# Fitting a minibinder to a Bacillota THUMP domain protein

The site on this THUMP domain-containing protein from Bacillota posed a mixed chemical problem. Nonpolar side chains lay among charged residues and loops with exposed backbone, so a binder had to cover greasy surface without stranding polar groups.

Target sequence: MSELQLIATSAFGIESVVARELKWLGYGDQQVENGKVTFAGDEEAICRANIWLRTADRVLVKMGEFDALTFDELFEGTKALPWDEWLPEDAEFPVNGKSVDSKLASVPDCQAIVKKAIVEKMKQRYKRQWFEESGPLYRIEVSLLKDRATLAIDTSP

Starting binder, 93 residues: QRLLTLDDILRFLNRTAYLFPGSEEFSEIRRRAERALENGEDEDDDEEVEELLEEILKKRRKAVKRKPSKFIRRLFEAYMKIFEEAKEERRRR

This is the structural model for those sequences.
């Protein structure tokens, strides 16, 4: 029952090929943009995309997007997302970021704020003082474009 | 959609080292898949793919014996469903 927003990333110029592969897999409700194709699906769609897409670089789960003009807005918007439902309690979750045409211009600061927000969310769920460091590695992606933040989890190996 | 191959199985097994708490249960299967590809075996080898899928499905309960998050459990179950279907698809050939 949970329908997710998924992102198949691609090299510039081949987004339409990725979109065609997705259509072949049965995922025709798409939005094609520079460097990515956004489509809807559930956990099975993640698995099928990771197995059968050949022209995509990565498959991400879009966690949410929101306007962020201040670091407090980035923190609260990120913390509101359900990280504990996607990340296992022993996960490592490094944050990769970019910022284009946005008031929040410092990529390192955006990465740190997003990391802090996710840690706070995970602590609320698991009530842990210690996290295993040998667990799954999930790259968290934060992208700011024209003051709009998009948060995603990389599901690709 | 194409048949699931040895390379597809190995990609899954490499992800289990990072996604699922019981992934060590698949270590022997991973090594077997790696050796098969290193020795130049056809990644579409019906017998090898079917045997690896059968071993994965056989060990699935041990692979999730820890308490994973709801999402991780659902993702794992989705993979197992796909592997069961892939095994049946190769048997029909």

Every structure and outcome described here was computed, and none was measured. Each round mutated the best design so far and was compared with it.

## Helix 4 and the N-terminal loop

Round 1 introduced Y79R in helix 4, and the variant was predicted to bind worse than the starting design. Tyrosine had rested against the target's C47 and I51, whereas arginine only grazed C47. A flexible, charged side chain was probably a poor cover for this nonpolar patch.

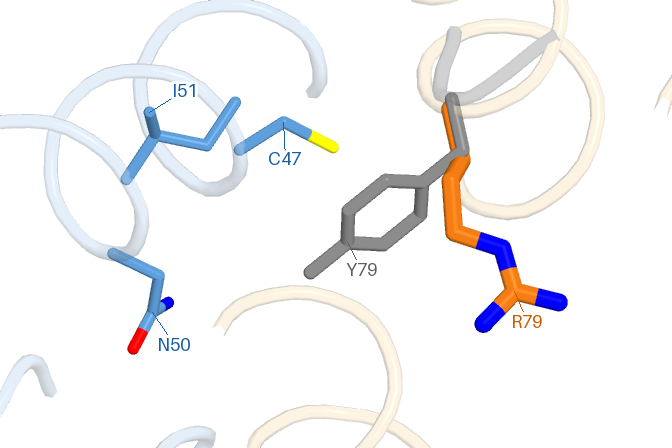
Y79R beside target C47, N50 and I51, with the old side chain gray, the new one orange and target residues blue. Only one of the repeated predictions is pictured each time, with dashes for its possible hydrogen bonds; the text goes by what most predictions agree on, which may be fewer bonds.

In round 2, T5A appeared to leave predicted affinity far lower. Neither residue at this loop position touched the target steadily, so direct contacts did not explain the drop. The binder's Q1 and R2 lost contacts with target W52, hinting that threonine helped shape the loop.

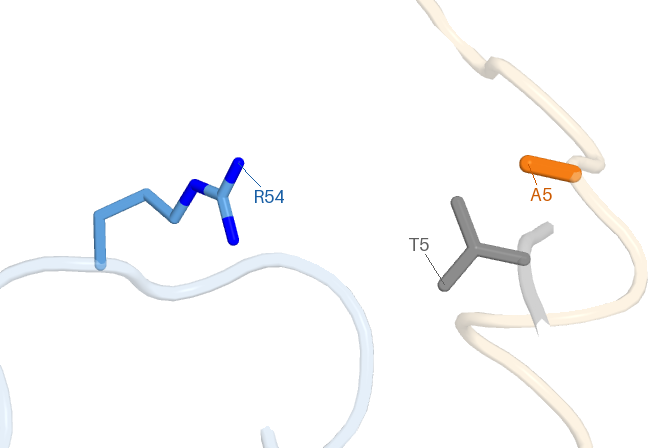
T5A near target R54.

After R2Y in round 3, the modelled binder likely bound more loosely. Tyrosine lay against target W24 and W52 and removed a positive charge near target R54. However, it gave up arginine's hydrogen bonds to the target's I51 backbone and W52, which may have cost more.

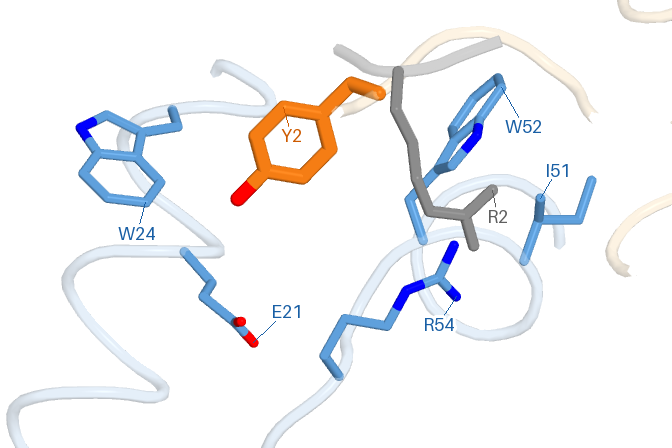
R2Y with target W24, I51, W52 and R54.

## The end of helix 1 and the face of helix 4

Round 4 combined L19M+P21L, and the variant was predicted to bind far better. At the end of helix 1, leucine had touched only target Y138, while the longer, flexible methionine also reached T155 and P157. The binder's R15 and T16 gained hydrogen bonds to the backbone of target D57 and T155, respectively.

Position 21 made no steady contact as either residue, but could have altered the local fold, so neither mutation earned sole credit. Both were carried forward.

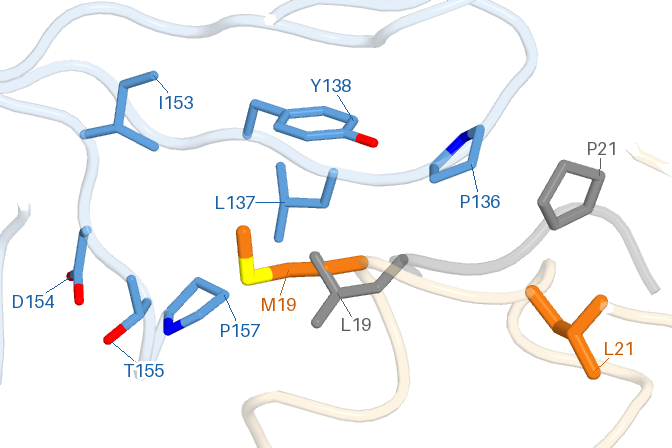
L19M+P21L with target L137, Y138, T155 and P157.

Round 5's F71H seemed to raise predicted affinity. Phenylalanine in helix 4 had contacted the target's L4, E43, I46, V61 and W86. Histidine kept W86, added target E85 and hydrogen-bonded to E43, while the binder's S69 gained a bond to the E85 backbone. A polar ring apparently suited this acidic rim, and the mutation was kept.

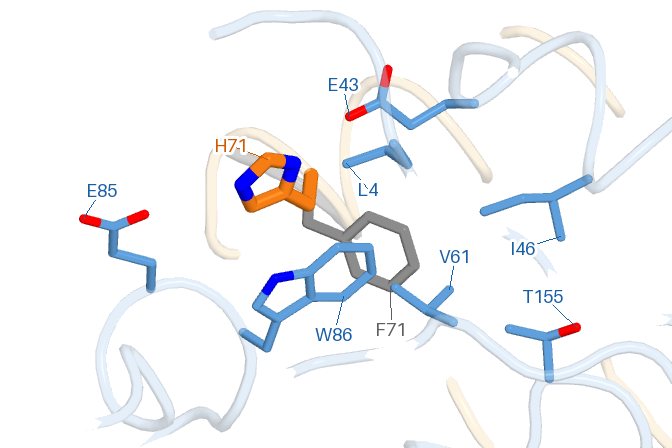
F71H among target E43, I46, E85 and W86.

With Y79F in round 6, binding was expected to loosen. Phenylalanine still covered target C47 and I51, so the local contacts offered no clear explanation. Together with Y79R, this suggested that both tyrosine's ring and its hydroxyl mattered.

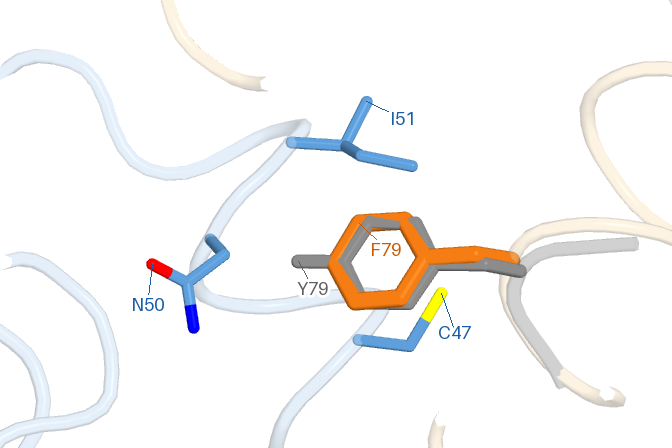
Y79F beside target C47, N50 and I51.

## The loops and their neighboring helices

According to the prediction, round 7's Q1P+T16A bound worse than the best design so far. Proline stayed against target W52 but lost glutamine's hydrogen bond to it. In helix 1, alanine lacked the hydroxyl with which threonine could bond to the target's T155 backbone. The two losses could not be weighed separately.

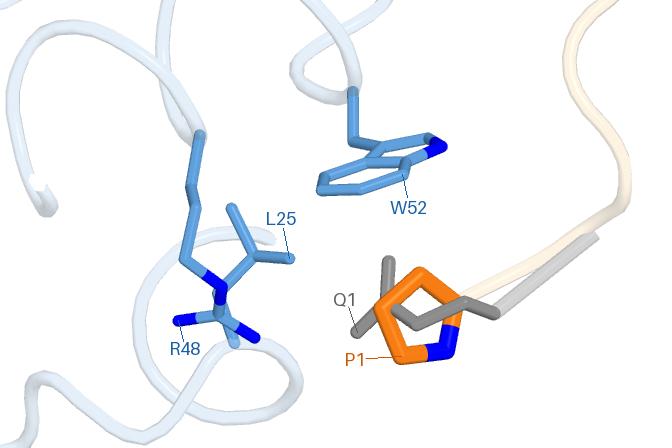
Q1P near target L25, R48 and W52.

In round 8, S69D looked to lower the computed affinity. Serine, in the loop before helix 4, had hydrogen-bonded to the backbone of target E85 and W86. Aspartate traded those bonds for a salt bridge with target R125. Unlike a hydroxyl, a carboxylate cannot donate to backbone carbonyls, which plausibly made this a poor exchange.

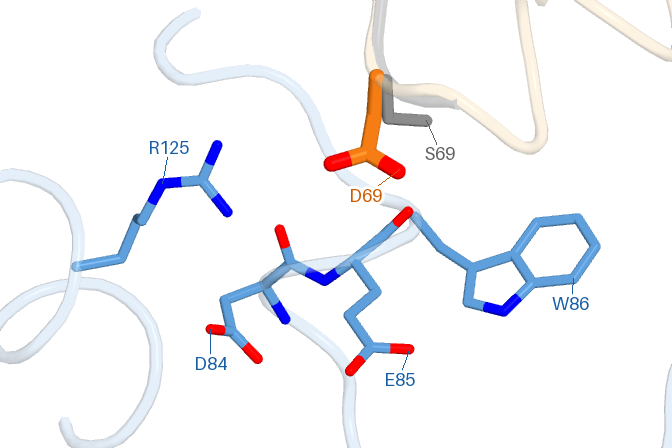
S69D with target E85, W86 and R125.

After M19F+A78I in round 9, the binder likely held more loosely in the model. Phenylalanine preserved methionine's contacts with target Y138, T155 and P157, and isoleucine extended helix 4's reach from target C47 to E43 and E44. Yet the binder's Y18 lost its backbone bond to target L137. Added bulk at either position may have shifted the fit.

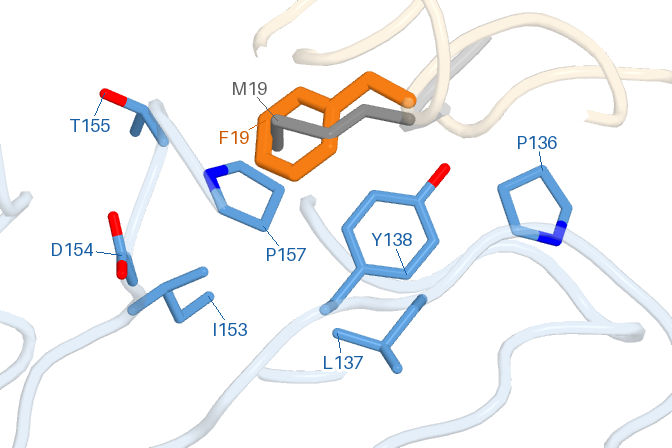
M19F with target L137, Y138, T155 and P157.

The M19K+L75V variant of round 10 was predicted to bind far worse. Lysine abandoned methionine's contacts and placed a positive charge near target R139. The shorter valine in helix 4 kept target E43 but lost I46 and C47. Both nonpolar patches thus lost cover, and either could have driven the decline.

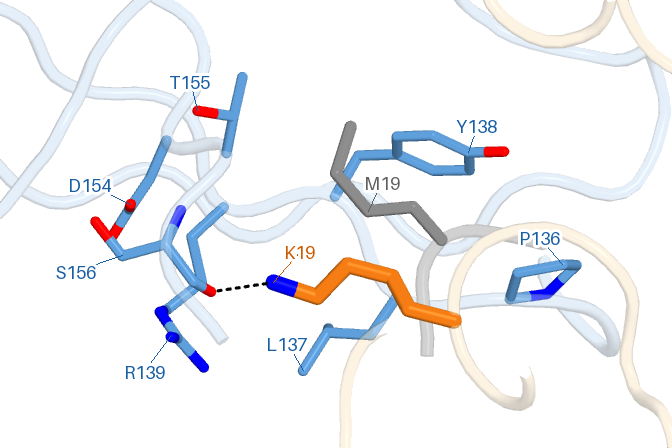
M19K near target Y138, R139 and T155.

Round 11's L4I+R66M seemed to leave predicted affinity about where it was, and was not adopted. Isoleucine in the N-terminal loop kept target W52 and added I51. Methionine in helix 3 stayed against target P136 but gave up arginine's salt bridge with D90. Either that bridge contributed little or gains elsewhere offset it.

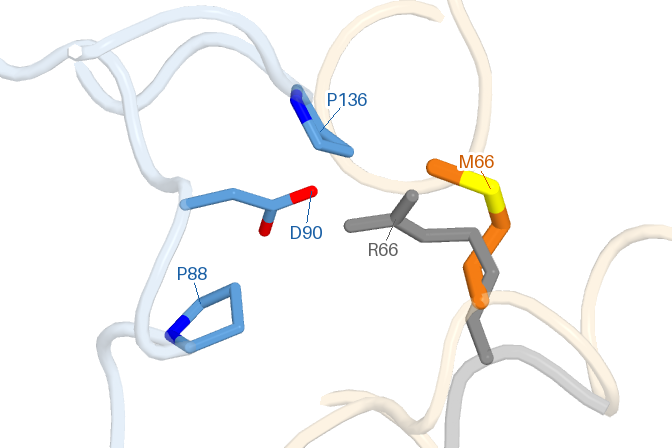
R66M with target P88, D90 and P136.

With Q1N+R74A in round 12, binding was expected to stay much as before, and the pair was set aside. Asparagine touched target W52 without glutamine's hydrogen bond, and alanine in helix 4 still touched target E43. Neither that bond nor the arginine's charge appeared essential.

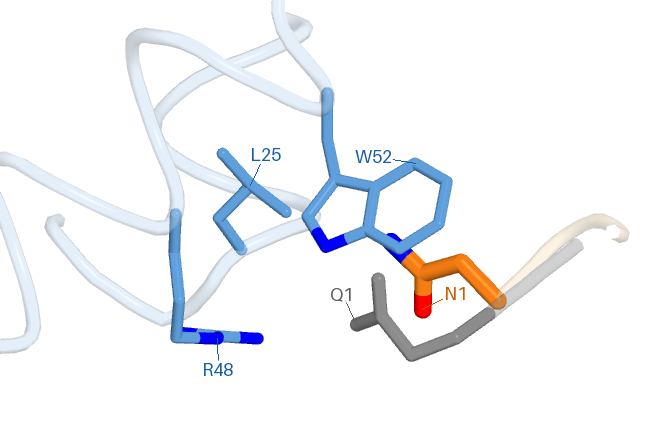
Q1N near target L25, R48 and W52.

## The middle of helix 1

For round 13's R11Y+Y18T, the prediction was far worse binding. Tyrosine at position 11 kept a hydrogen bond to target N50, removed a like charge near R54 and added contacts with T155, S156 and P157. However, threonine at position 18 lost the backbone bond to target L137, and the binder's R15 lost its bond to target D57. Extra contacts at one position did not ensure a better interface, though neither mutation was tested alone.

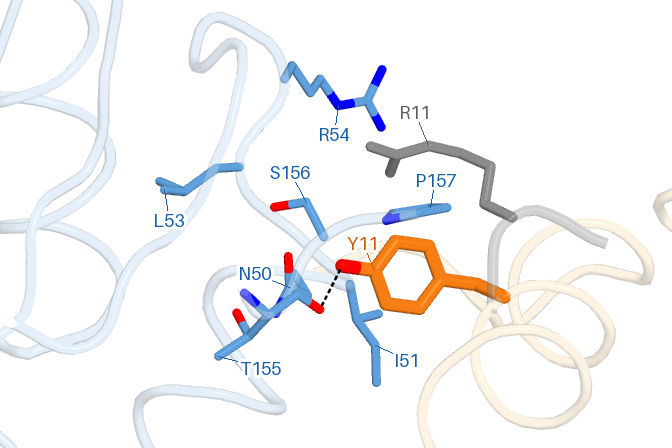
R11Y with target N50, R54, T155, S156 and P157.

## Around the target's two tryptophans

In round 14, S69T appeared to leave computed affinity roughly unchanged, so serine stayed. Threonine retained both bonds to the backbone of target E85 and W86, and its added contacts with L87 and P88 brought no evident benefit. Read alongside S69D, this pointed to the hydroxyl as the useful feature.

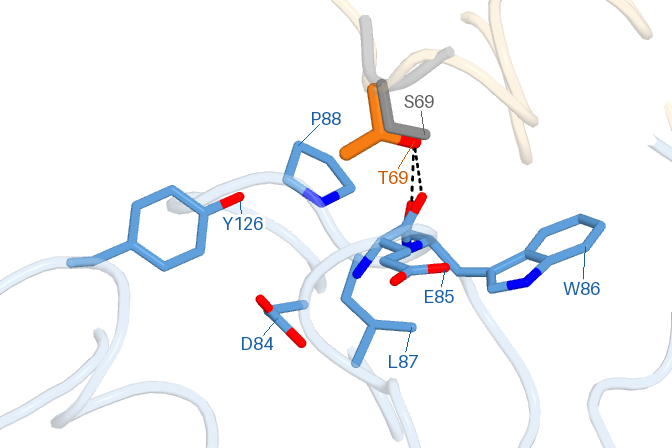
S69T with target E85, W86, L87 and P88.

After Q1D in round 15, the modelled binder likely bound about as before, and glutamine was retained. Aspartate kept the contact and hydrogen bond with target W52 and added a salt bridge to R48. At a chain end, the cost of shedding water and losing mobility may have cancelled that attraction.

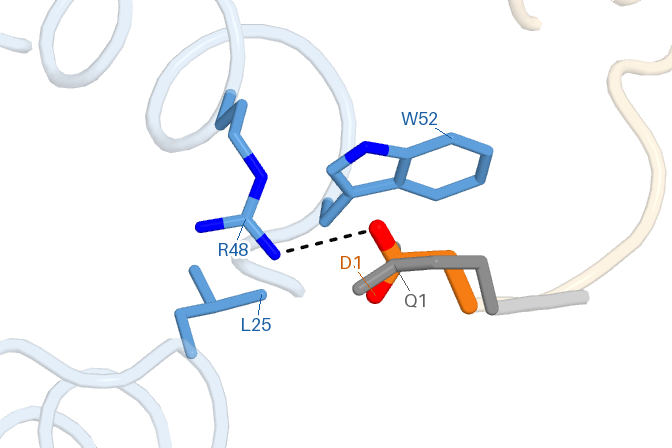
Q1D with target R48 and W52.

Round 16 made H71F+L75I, which was predicted to bind worse. Restoring phenylalanine kept contact with target E85 and W86 but removed the hydrogen bond to E43, while isoleucine lost leucine's contact with target C47. This agreed with round 5's preference for histidine, although L75I may have contributed.

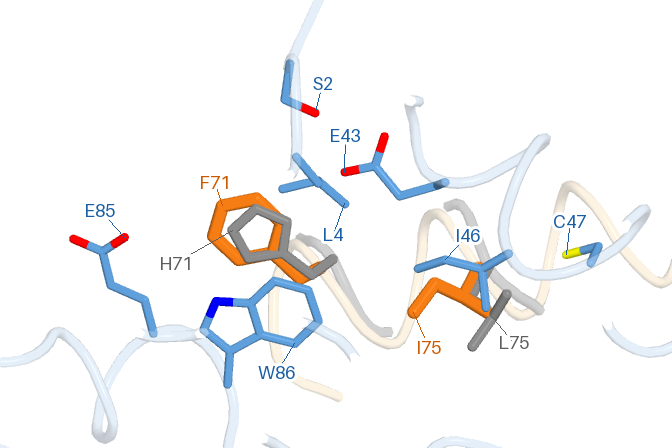
H71F+L75I with target E43, I46, C47, E85 and W86.

## The assembled interface

The best design overall carried L19M+P21L+F71H. It had a confidently modelled interface and was predicted to bind far better than the starting design.

Final sequence: QRLLTLDDILRFLNRTAYMFLGSEEFSEIRRRAERALENGEDEDDDEEVEELLEEILKKRRKAVKRKPSKHIRRLFEAYMKIFEEAKEERRRR

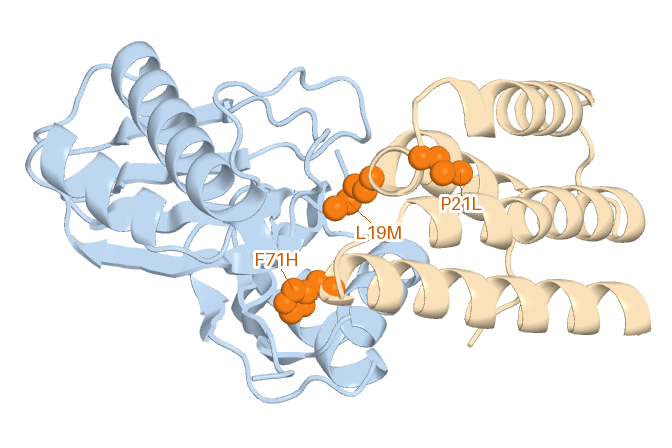
The final complex, with the target pale blue, the binder pale orange and side chains that differ from the start as orange spheres.

## What this target wants from a binder

Along helix 4, the predictions favored nonpolar cover for target I46, C47 and I51, supplied by the binder's L75, Y79 and I82, with tyrosine preferred at 79. At the acidic rim, they favored histidine at binder position 71, bonding to target E43, and a small hydroxyl side chain at 69 for the backbone of target E85 and W86.

In helix 1, the favored arrangement set the binder's flexible M19, accompanied by L21, against target Y138, T155 and P157. The binder's R15, T16 and Y18 bonded to the target's backbone nearby, although these positions were never varied alone. Near target W52, the predictions favored keeping the binder's R2 and T5, while position 1 tolerated other polar residues.

The predictions argued against positive charge on the nonpolar patches, a carboxylate in place of the hydroxyl at 69, and changing a loop residue merely because it made no contact. Neither an added salt bridge nor broader contact was enough by itself to improve predicted binding.